Mutations in a nanobody designed against a KTSC domain-containing protein

The target was a KTSC domain-containing protein from unclassified Caudoviricetes.

Target sequence: MSTSTHTTFVTNTTDGATHTRSSKSRDYVAALQVTNSRDVMFPYSWHMTREAALKAITGESARYGFRNPRVLEVTAYPYSSPEAKAARATEKAELAARTGK

Starting nanobody, numbered sequentially along the chain: QVQLQESGGGLVQAGGSLRLSCAASGRTFGINVMGWFRQAPGKEREFVAAISWLYGFTNYADSVKGRFTISRDNAKNTVYLQMNSLKPEDTAVYYCAALRYVNGDLFISYWGQGTQVTVSS

Predicted structure:
């Protein structure tokens, strides 16, 4: 039986929306928020150091035209914790509401 | 280590439609974004459209908003560009591109060989 290191990482974009990413091997500490051509804010990428997130602002990713890059703080929760479950559920509900408009 | 193969280019009359495909193969784990760029003769390569791989959010250049739609099929590691209401100024070689996130802090770019789109009046 493998000991779970399965983690849900949680951040909020500056519009307040909840975003998650789960991993069994990565320890994310930052996410890079961008804004797309329809003014939707989202985590473009998740990073294991803040320095990597800052580098991504001006690197090869910049040519894809996403706007207003901003580094977000990330909070880690065990995958099966109440906090992780709630965050994943909130993200799903918010995405469904956004696509329902 | 990522191979991108475009298809679907060709000759089309103004006002027509065309659908481009780009299949990714090889070491596709960690692709962060895929997209399309184009280069007309004598011009620099310009951004057209992108889709974020993890979340599916799209981005478009102003010149193609409302006419072009990017989509993906994760099971096939393939992105599509539906091009409607084509104009002669859309004539270009269209390149598929991918950005792969490696080792948690490095983006590596991959490019296809391009497919020609020609829009006649």

All structures and effects on binding were computed, not measured, and may be mistaken.

1. The first variant, D105Y, was expected to be a much weaker binder than the starting design. Asp105, in the nanobody's CDR3, had rested against Ala52 on a target helix. With tyrosine the complex could not be modelled reliably, perhaps because the ring needed more room than that surface allowed.

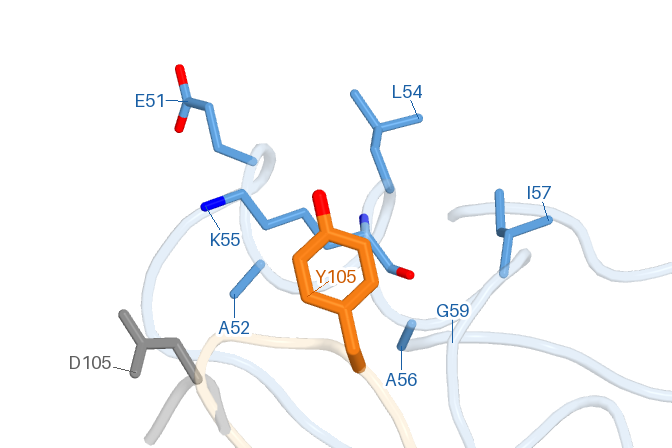
D105Y overlaid on the earlier pose near target Glu51, Ala52 and Lys55, with the old side chain gray, the new one orange and target residues blue. Dashes in these pictures mark polar contacts in a single prediction; only those that persist from model to model count as bonds in the text.

2. A98Y, also in CDR3, was predicted to be very harmful. The alanine had only grazed target Tyr64, and its replacement left no dependable binding arrangement. Light contact evidently did not imply space for a large ring.

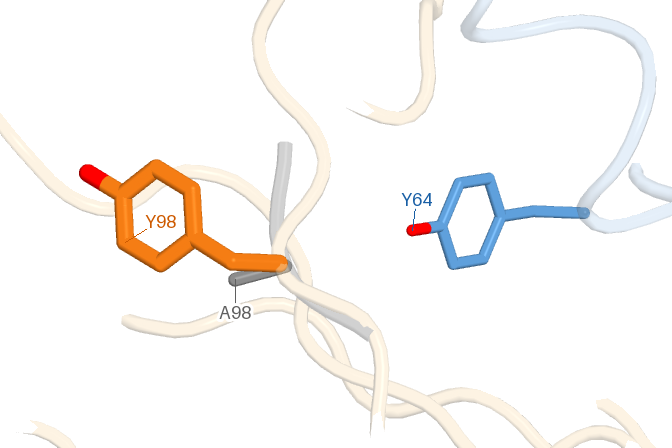
A98Y overlaid on the earlier pose beside target Tyr64.

3. In CDR2, S52Q was predicted to strengthen binding and became the working design. Glutamine kept serine's contact with target Phe42 and added hydrogen bonds to the backbone of Pro43 and Tyr44. Its longer polar side chain apparently reached a part of this strand that serine could not.

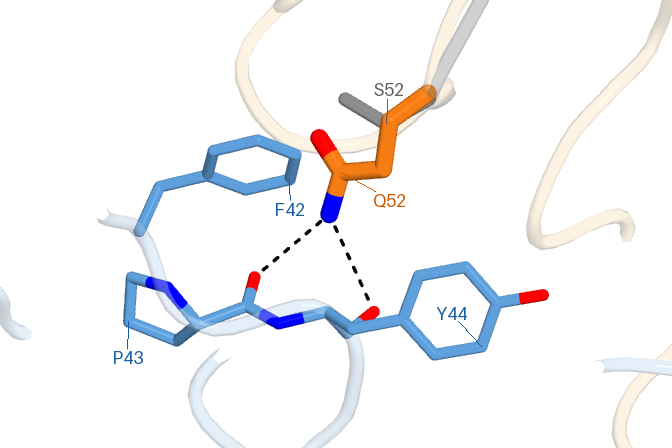
S52Q with target Phe42, Pro43 and Tyr44.

4. L99F gave a poorer predicted binder and was discarded. Leucine, in CDR3, had lain against Glu60, Ser61 and Tyr64 of the target helix, whereas phenylalanine retained only Glu60. The rigid ring probably fitted the helix less well, a loss not offset by new contact between nanobody Val33 and target Tyr44.

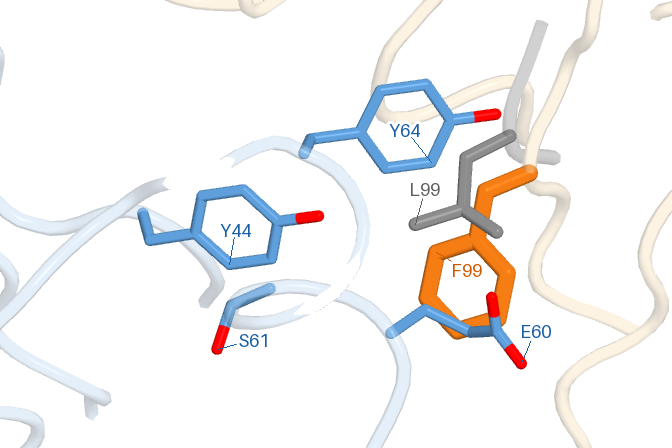
L99F with target Tyr44, Glu60, Ser61 and Tyr64.

5. The CDR2 mutation A50I was predicted to weaken binding severely. Alanine had sat against target Tyr64, and with isoleucine the nanobody had no reliable placement. A branched side chain may have crowded a spot where a methyl group sufficed.

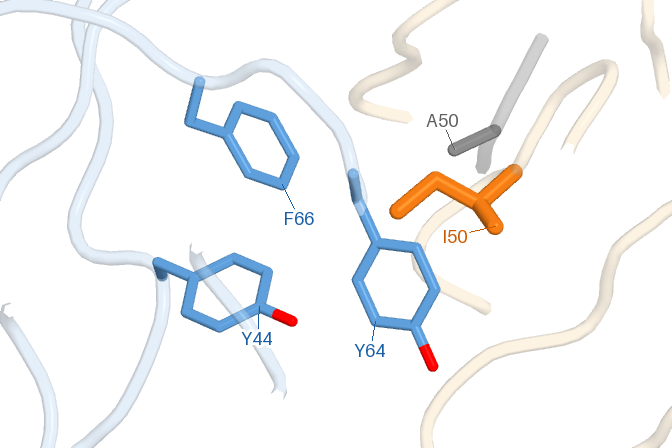
A50I with target Tyr44, Tyr64 and Phe66.

6. Combining G35M in CDR1 with Y101W in CDR3 produced a far poorer predicted binder. Gly35 had just brushed target Tyr64, while nanobody Tyr101 had lain against target His47 and hydrogen-bonded to it and to the Trp46 backbone. No trustworthy complex emerged, and since both mutations added bulk, either could have been responsible.

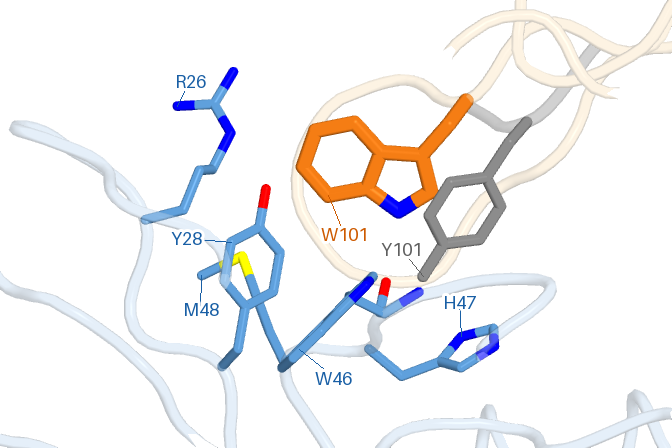
Y101W with target Trp46, His47 and Met48.

7. With V33T, the nanobody was expected to be a stronger binder, and this variant became the working design. Threonine, similar to valine in shape, preserved the CDR1 contact with target Tyr64 and added a hydrogen bond to Tyr44. Nanobody Asn32, Gln52 and Leu99 also gained interactions with Tyr44. This closer engagement plausibly outweighed the hydrogen bonds that Gln52 and Tyr55 lost to the backbone of target Pro43 and Thr20, respectively.

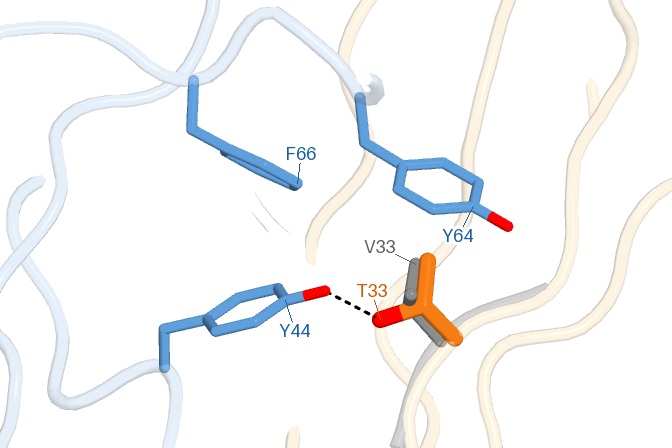
V33T with target Tyr44, Tyr64 and Phe66.

8. T33R together with T58I was predicted to be strongly harmful, and no credible complex was obtained. Arginine put a long, charged chain where threonine had fitted against target Tyr44 and Tyr64. Thr58, in CDR2, had bonded to target Asn36 through its own backbone, which isoleucine could in principle also do. Suspicion therefore fell on the arginine, although it was not tested alone.

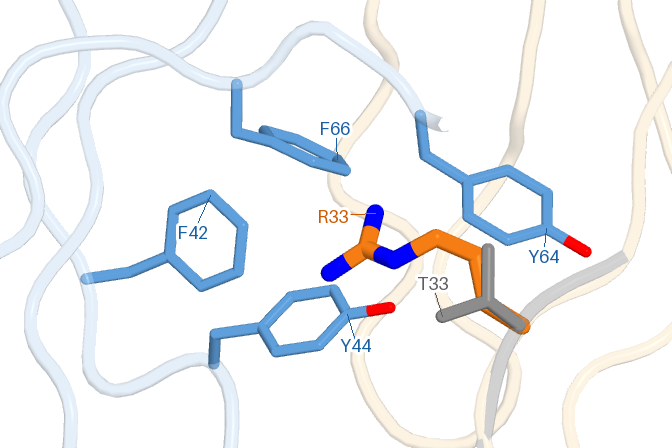
T33R overlaid on the earlier pose among target Phe42, Tyr44, Tyr64 and Phe66.

9. A variant carrying F57V and D105W was expected to be a much weaker binder. Phe57, in CDR2, had covered target Val40 and Phe42, and Asp105 had lightly touched Ala52. The model could not place the new nanobody with confidence. The resemblance to D105Y suggested a problem with aromatic bulk at 105, but the two mutations were not separated.

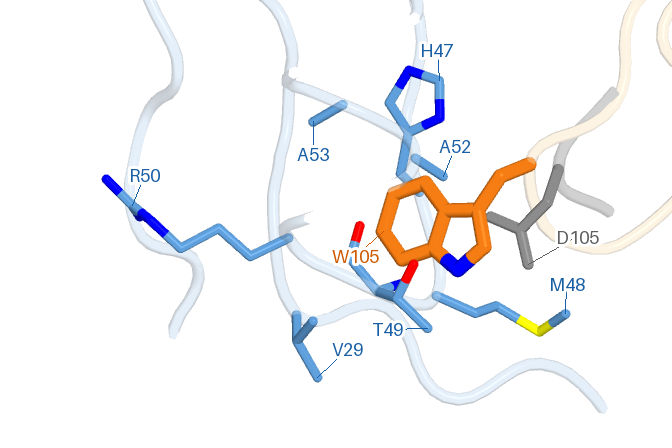
D105W overlaid on the earlier pose near target His47, Met48 and Ala52.

10. A97T, at the base of CDR3, was predicted to weaken binding and was not kept. Threonine maintained alanine's contact with target Tyr64 and even hydrogen-bonded to it. Although other interactions formed elsewhere, nanobody Leu99 and Phe107 both lost target Ser61, and Phe107 also lost Ser45. The extra bulk may have shifted the loop.

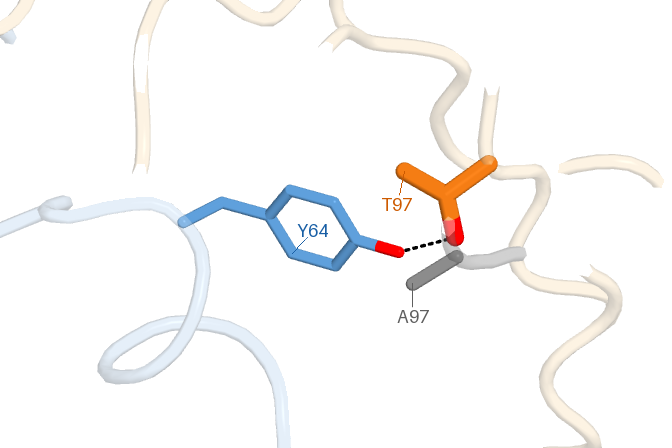
A97T with target Tyr64.

11. F57W was predicted to be harmless but no help, so the working design stood. Tryptophan met the same target residues as phenylalanine, Val40 and Phe42, and nanobody Ser109 gained contact with target Glu60. The larger ring seemed to find little more to cover.

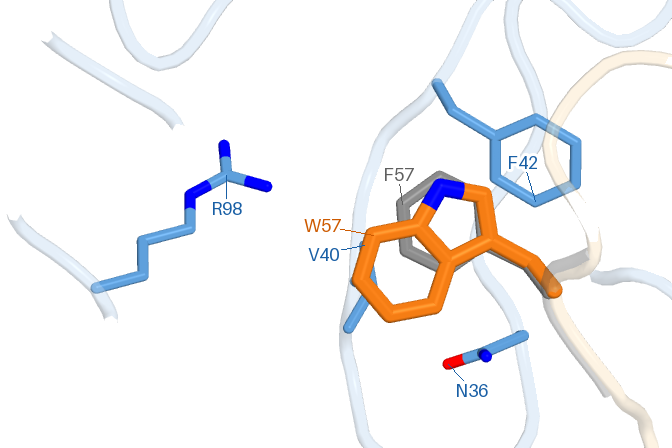
F57W with target Asn36, Val40 and Phe42.

12. The pair N59Y and G104S was predicted to weaken binding greatly, leaving the complex poorly defined. Asn59, in CDR2, had hydrogen-bonded to the backbone of target Ser37, Tyr64 and Gly65 while touching Phe66. Gly104, in CDR3, had merely skimmed target Arg26 and Met48. Loss of the amide was the likelier cause, though this variant could not establish it.

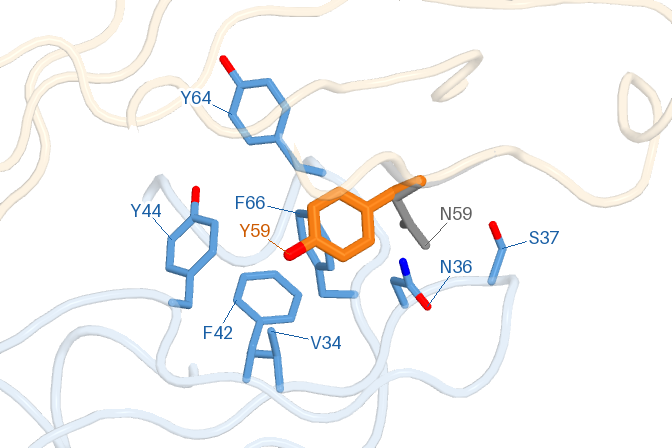
N59Y overlaid on the earlier pose near target Asn36, Ser37, Tyr64 and Phe66.

13. N59I alone also gave a far poorer predicted binder, again without a reliable complex. Isoleucine is close to asparagine in size, but its side chain cannot hydrogen-bond to the target backbone at Ser37, Tyr64 or Gly65. This supported the inference that the amide anchored CDR2.

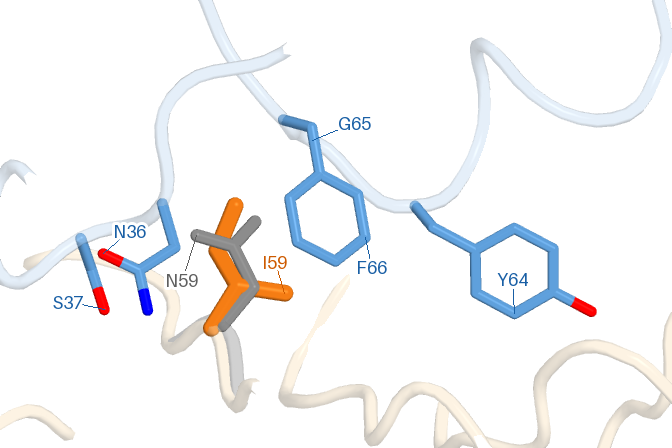
N59I overlaid on the earlier pose near target Ser37, Tyr64, Gly65 and Phe66.

14. Y101T left predicted binding about the same and was not adopted. Threonine made no lasting contact with the target, giving up the tyrosine's interactions with Trp46 and His47, while nanobody Asp105 gained contact with target Met48. Those tyrosine interactions were apparently dispensable.

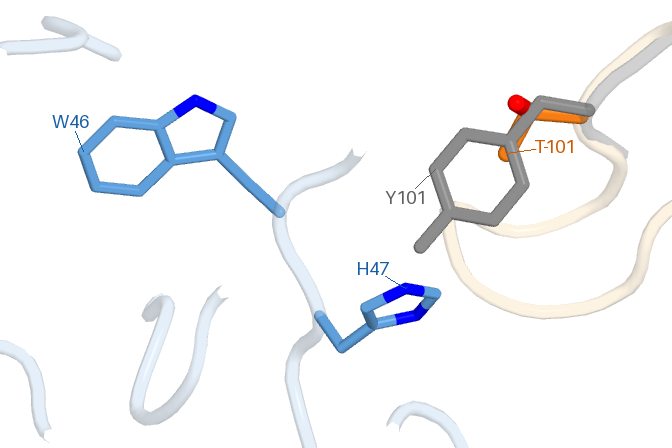
Y101T with target Trp46 and His47.

15. G104T was likewise predicted to be harmless, and the working design was unchanged. The glycine's faint contacts with target Arg26 and Met48 disappeared and threonine formed no stable ones, consistent with a position at the margin of the interface.

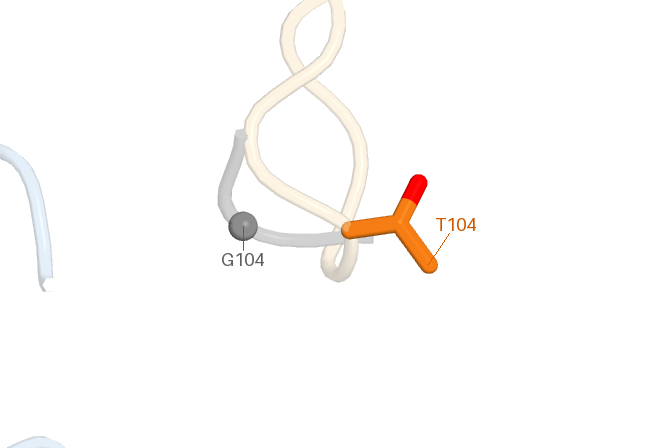
G104T, with the old binder overlaid on the new pose and no target residue near enough to draw.

16. Together, F57V and Y101R were predicted to strengthen binding, and both entered the working design. Valine kept target Phe42 and exchanged Val40 for Asn36. Arginine retained the hydrogen bond to the target Trp46 backbone but left His47, which nanobody Asp105 now touched and hydrogen-bonded to. Nanobody Ser109 gained contact with target Glu60, while Phe107 lost Ser61. The predicted gain came despite the arginine lying near the like charge of target Arg21, and neither mutation could be credited alone. That valine was tolerated here further implicated D105W in variant 9.

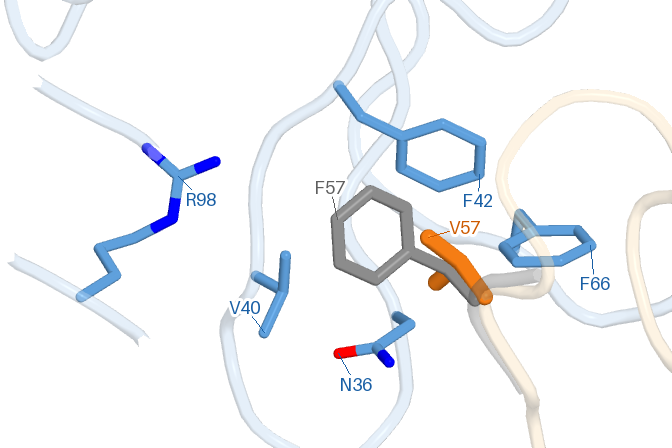
F57V with target Asn36, Val40 and Phe42.

17. L99M was expected to be neither a stronger nor a weaker binder and was not retained. Methionine reproduced leucine's contacts with target Tyr44, Glu60, Ser61 and Tyr64, although nanobody Phe107 lost contact with target Ala56 and Ser109 loosened against Glu60. A flexible aliphatic chain seemed to fit where the ring of L99F had not.

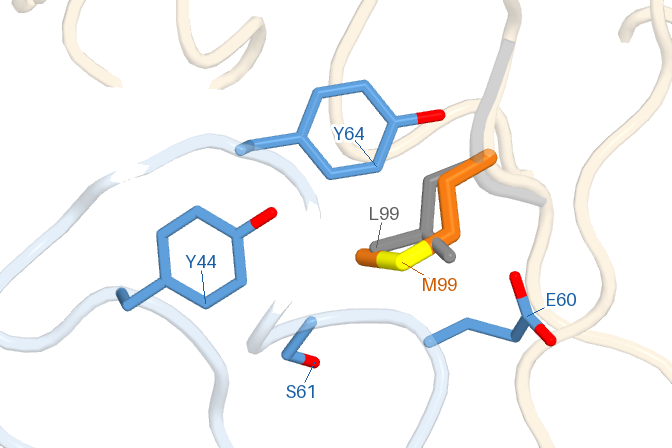
L99M with target Tyr44, Glu60, Ser61 and Tyr64.

18. F107L, in CDR3, had little predicted effect on binding and was not carried forward. Phenylalanine had touched target Ser45, His47 and Ala56, whereas leucine reached only His47, suggesting that the ring's wider coverage contributed little.

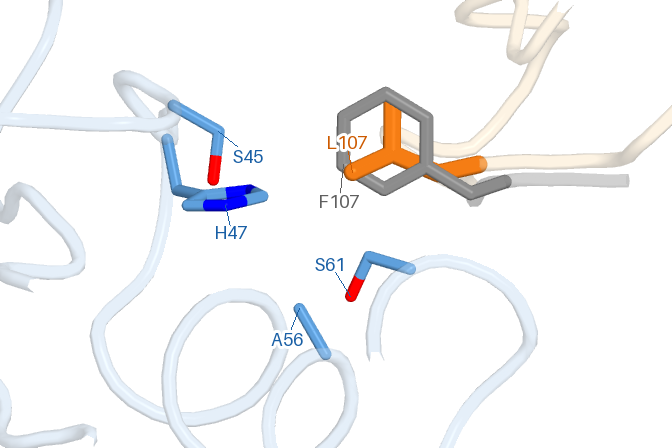
F107L with target Ser45, His47, Ala56 and Ser61.

The best design overall was variant 16, which carried V33T, S52Q, F57V and Y101R and was expected to be a much stronger binder than the starting nanobody.

Final sequence: QVQLQESGGGLVQAGGSLRLSCAASGRTFGINTMGWFRQAPGKEREFVAAIQWLYGVTNYADSVKGRFTISRDNAKNTVYLQMNSLKPEDTAVYYCAALRRVNGDLFISYWGQGTQVTVSS

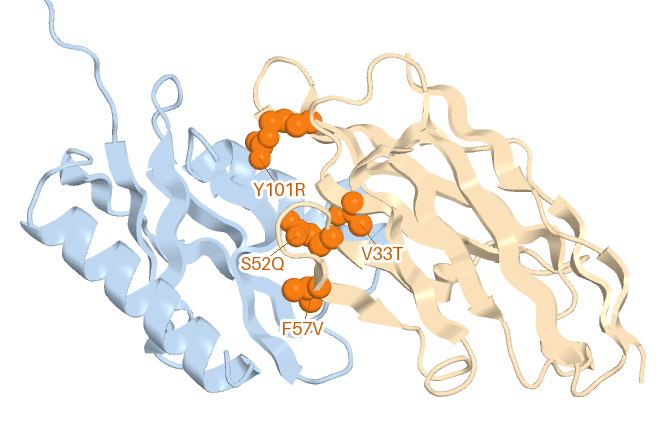
The final complex, with the target pale blue, the binder pale orange and side chains that differ from the start as orange spheres.

The predictions favored a binder that fitted closely around target Tyr64 and supplied hydrogen bonds along the Phe42–Tyr44 strand. On the nanobody, this meant small, polar Thr33 against the two target tyrosines, the longer amide of Gln52 reaching the strand backbone, and Asn59 bonding to the backbone of target Ser37, Tyr64 and Gly65. Alanine was preferred at nanobody positions 50, 97 and 98, and leucine or methionine at 99. Framework residues Phe37, Phe47 and Trp111 also enclosed the target helix around Arg63 and Tyr64, but were never varied. Positions 57, 101, 104 and 107 were more permissive, with Val57 and Arg101 favored as a pair.

The changes to avoid, according to the predictions, were added bulk next to target Tyr64, aromatic rings at nanobody positions 99 and 105, and loss of the Asn59 amide. Even a new hydrogen bond did not improve predicted binding when neighboring contacts were lost along with it, as in A97T.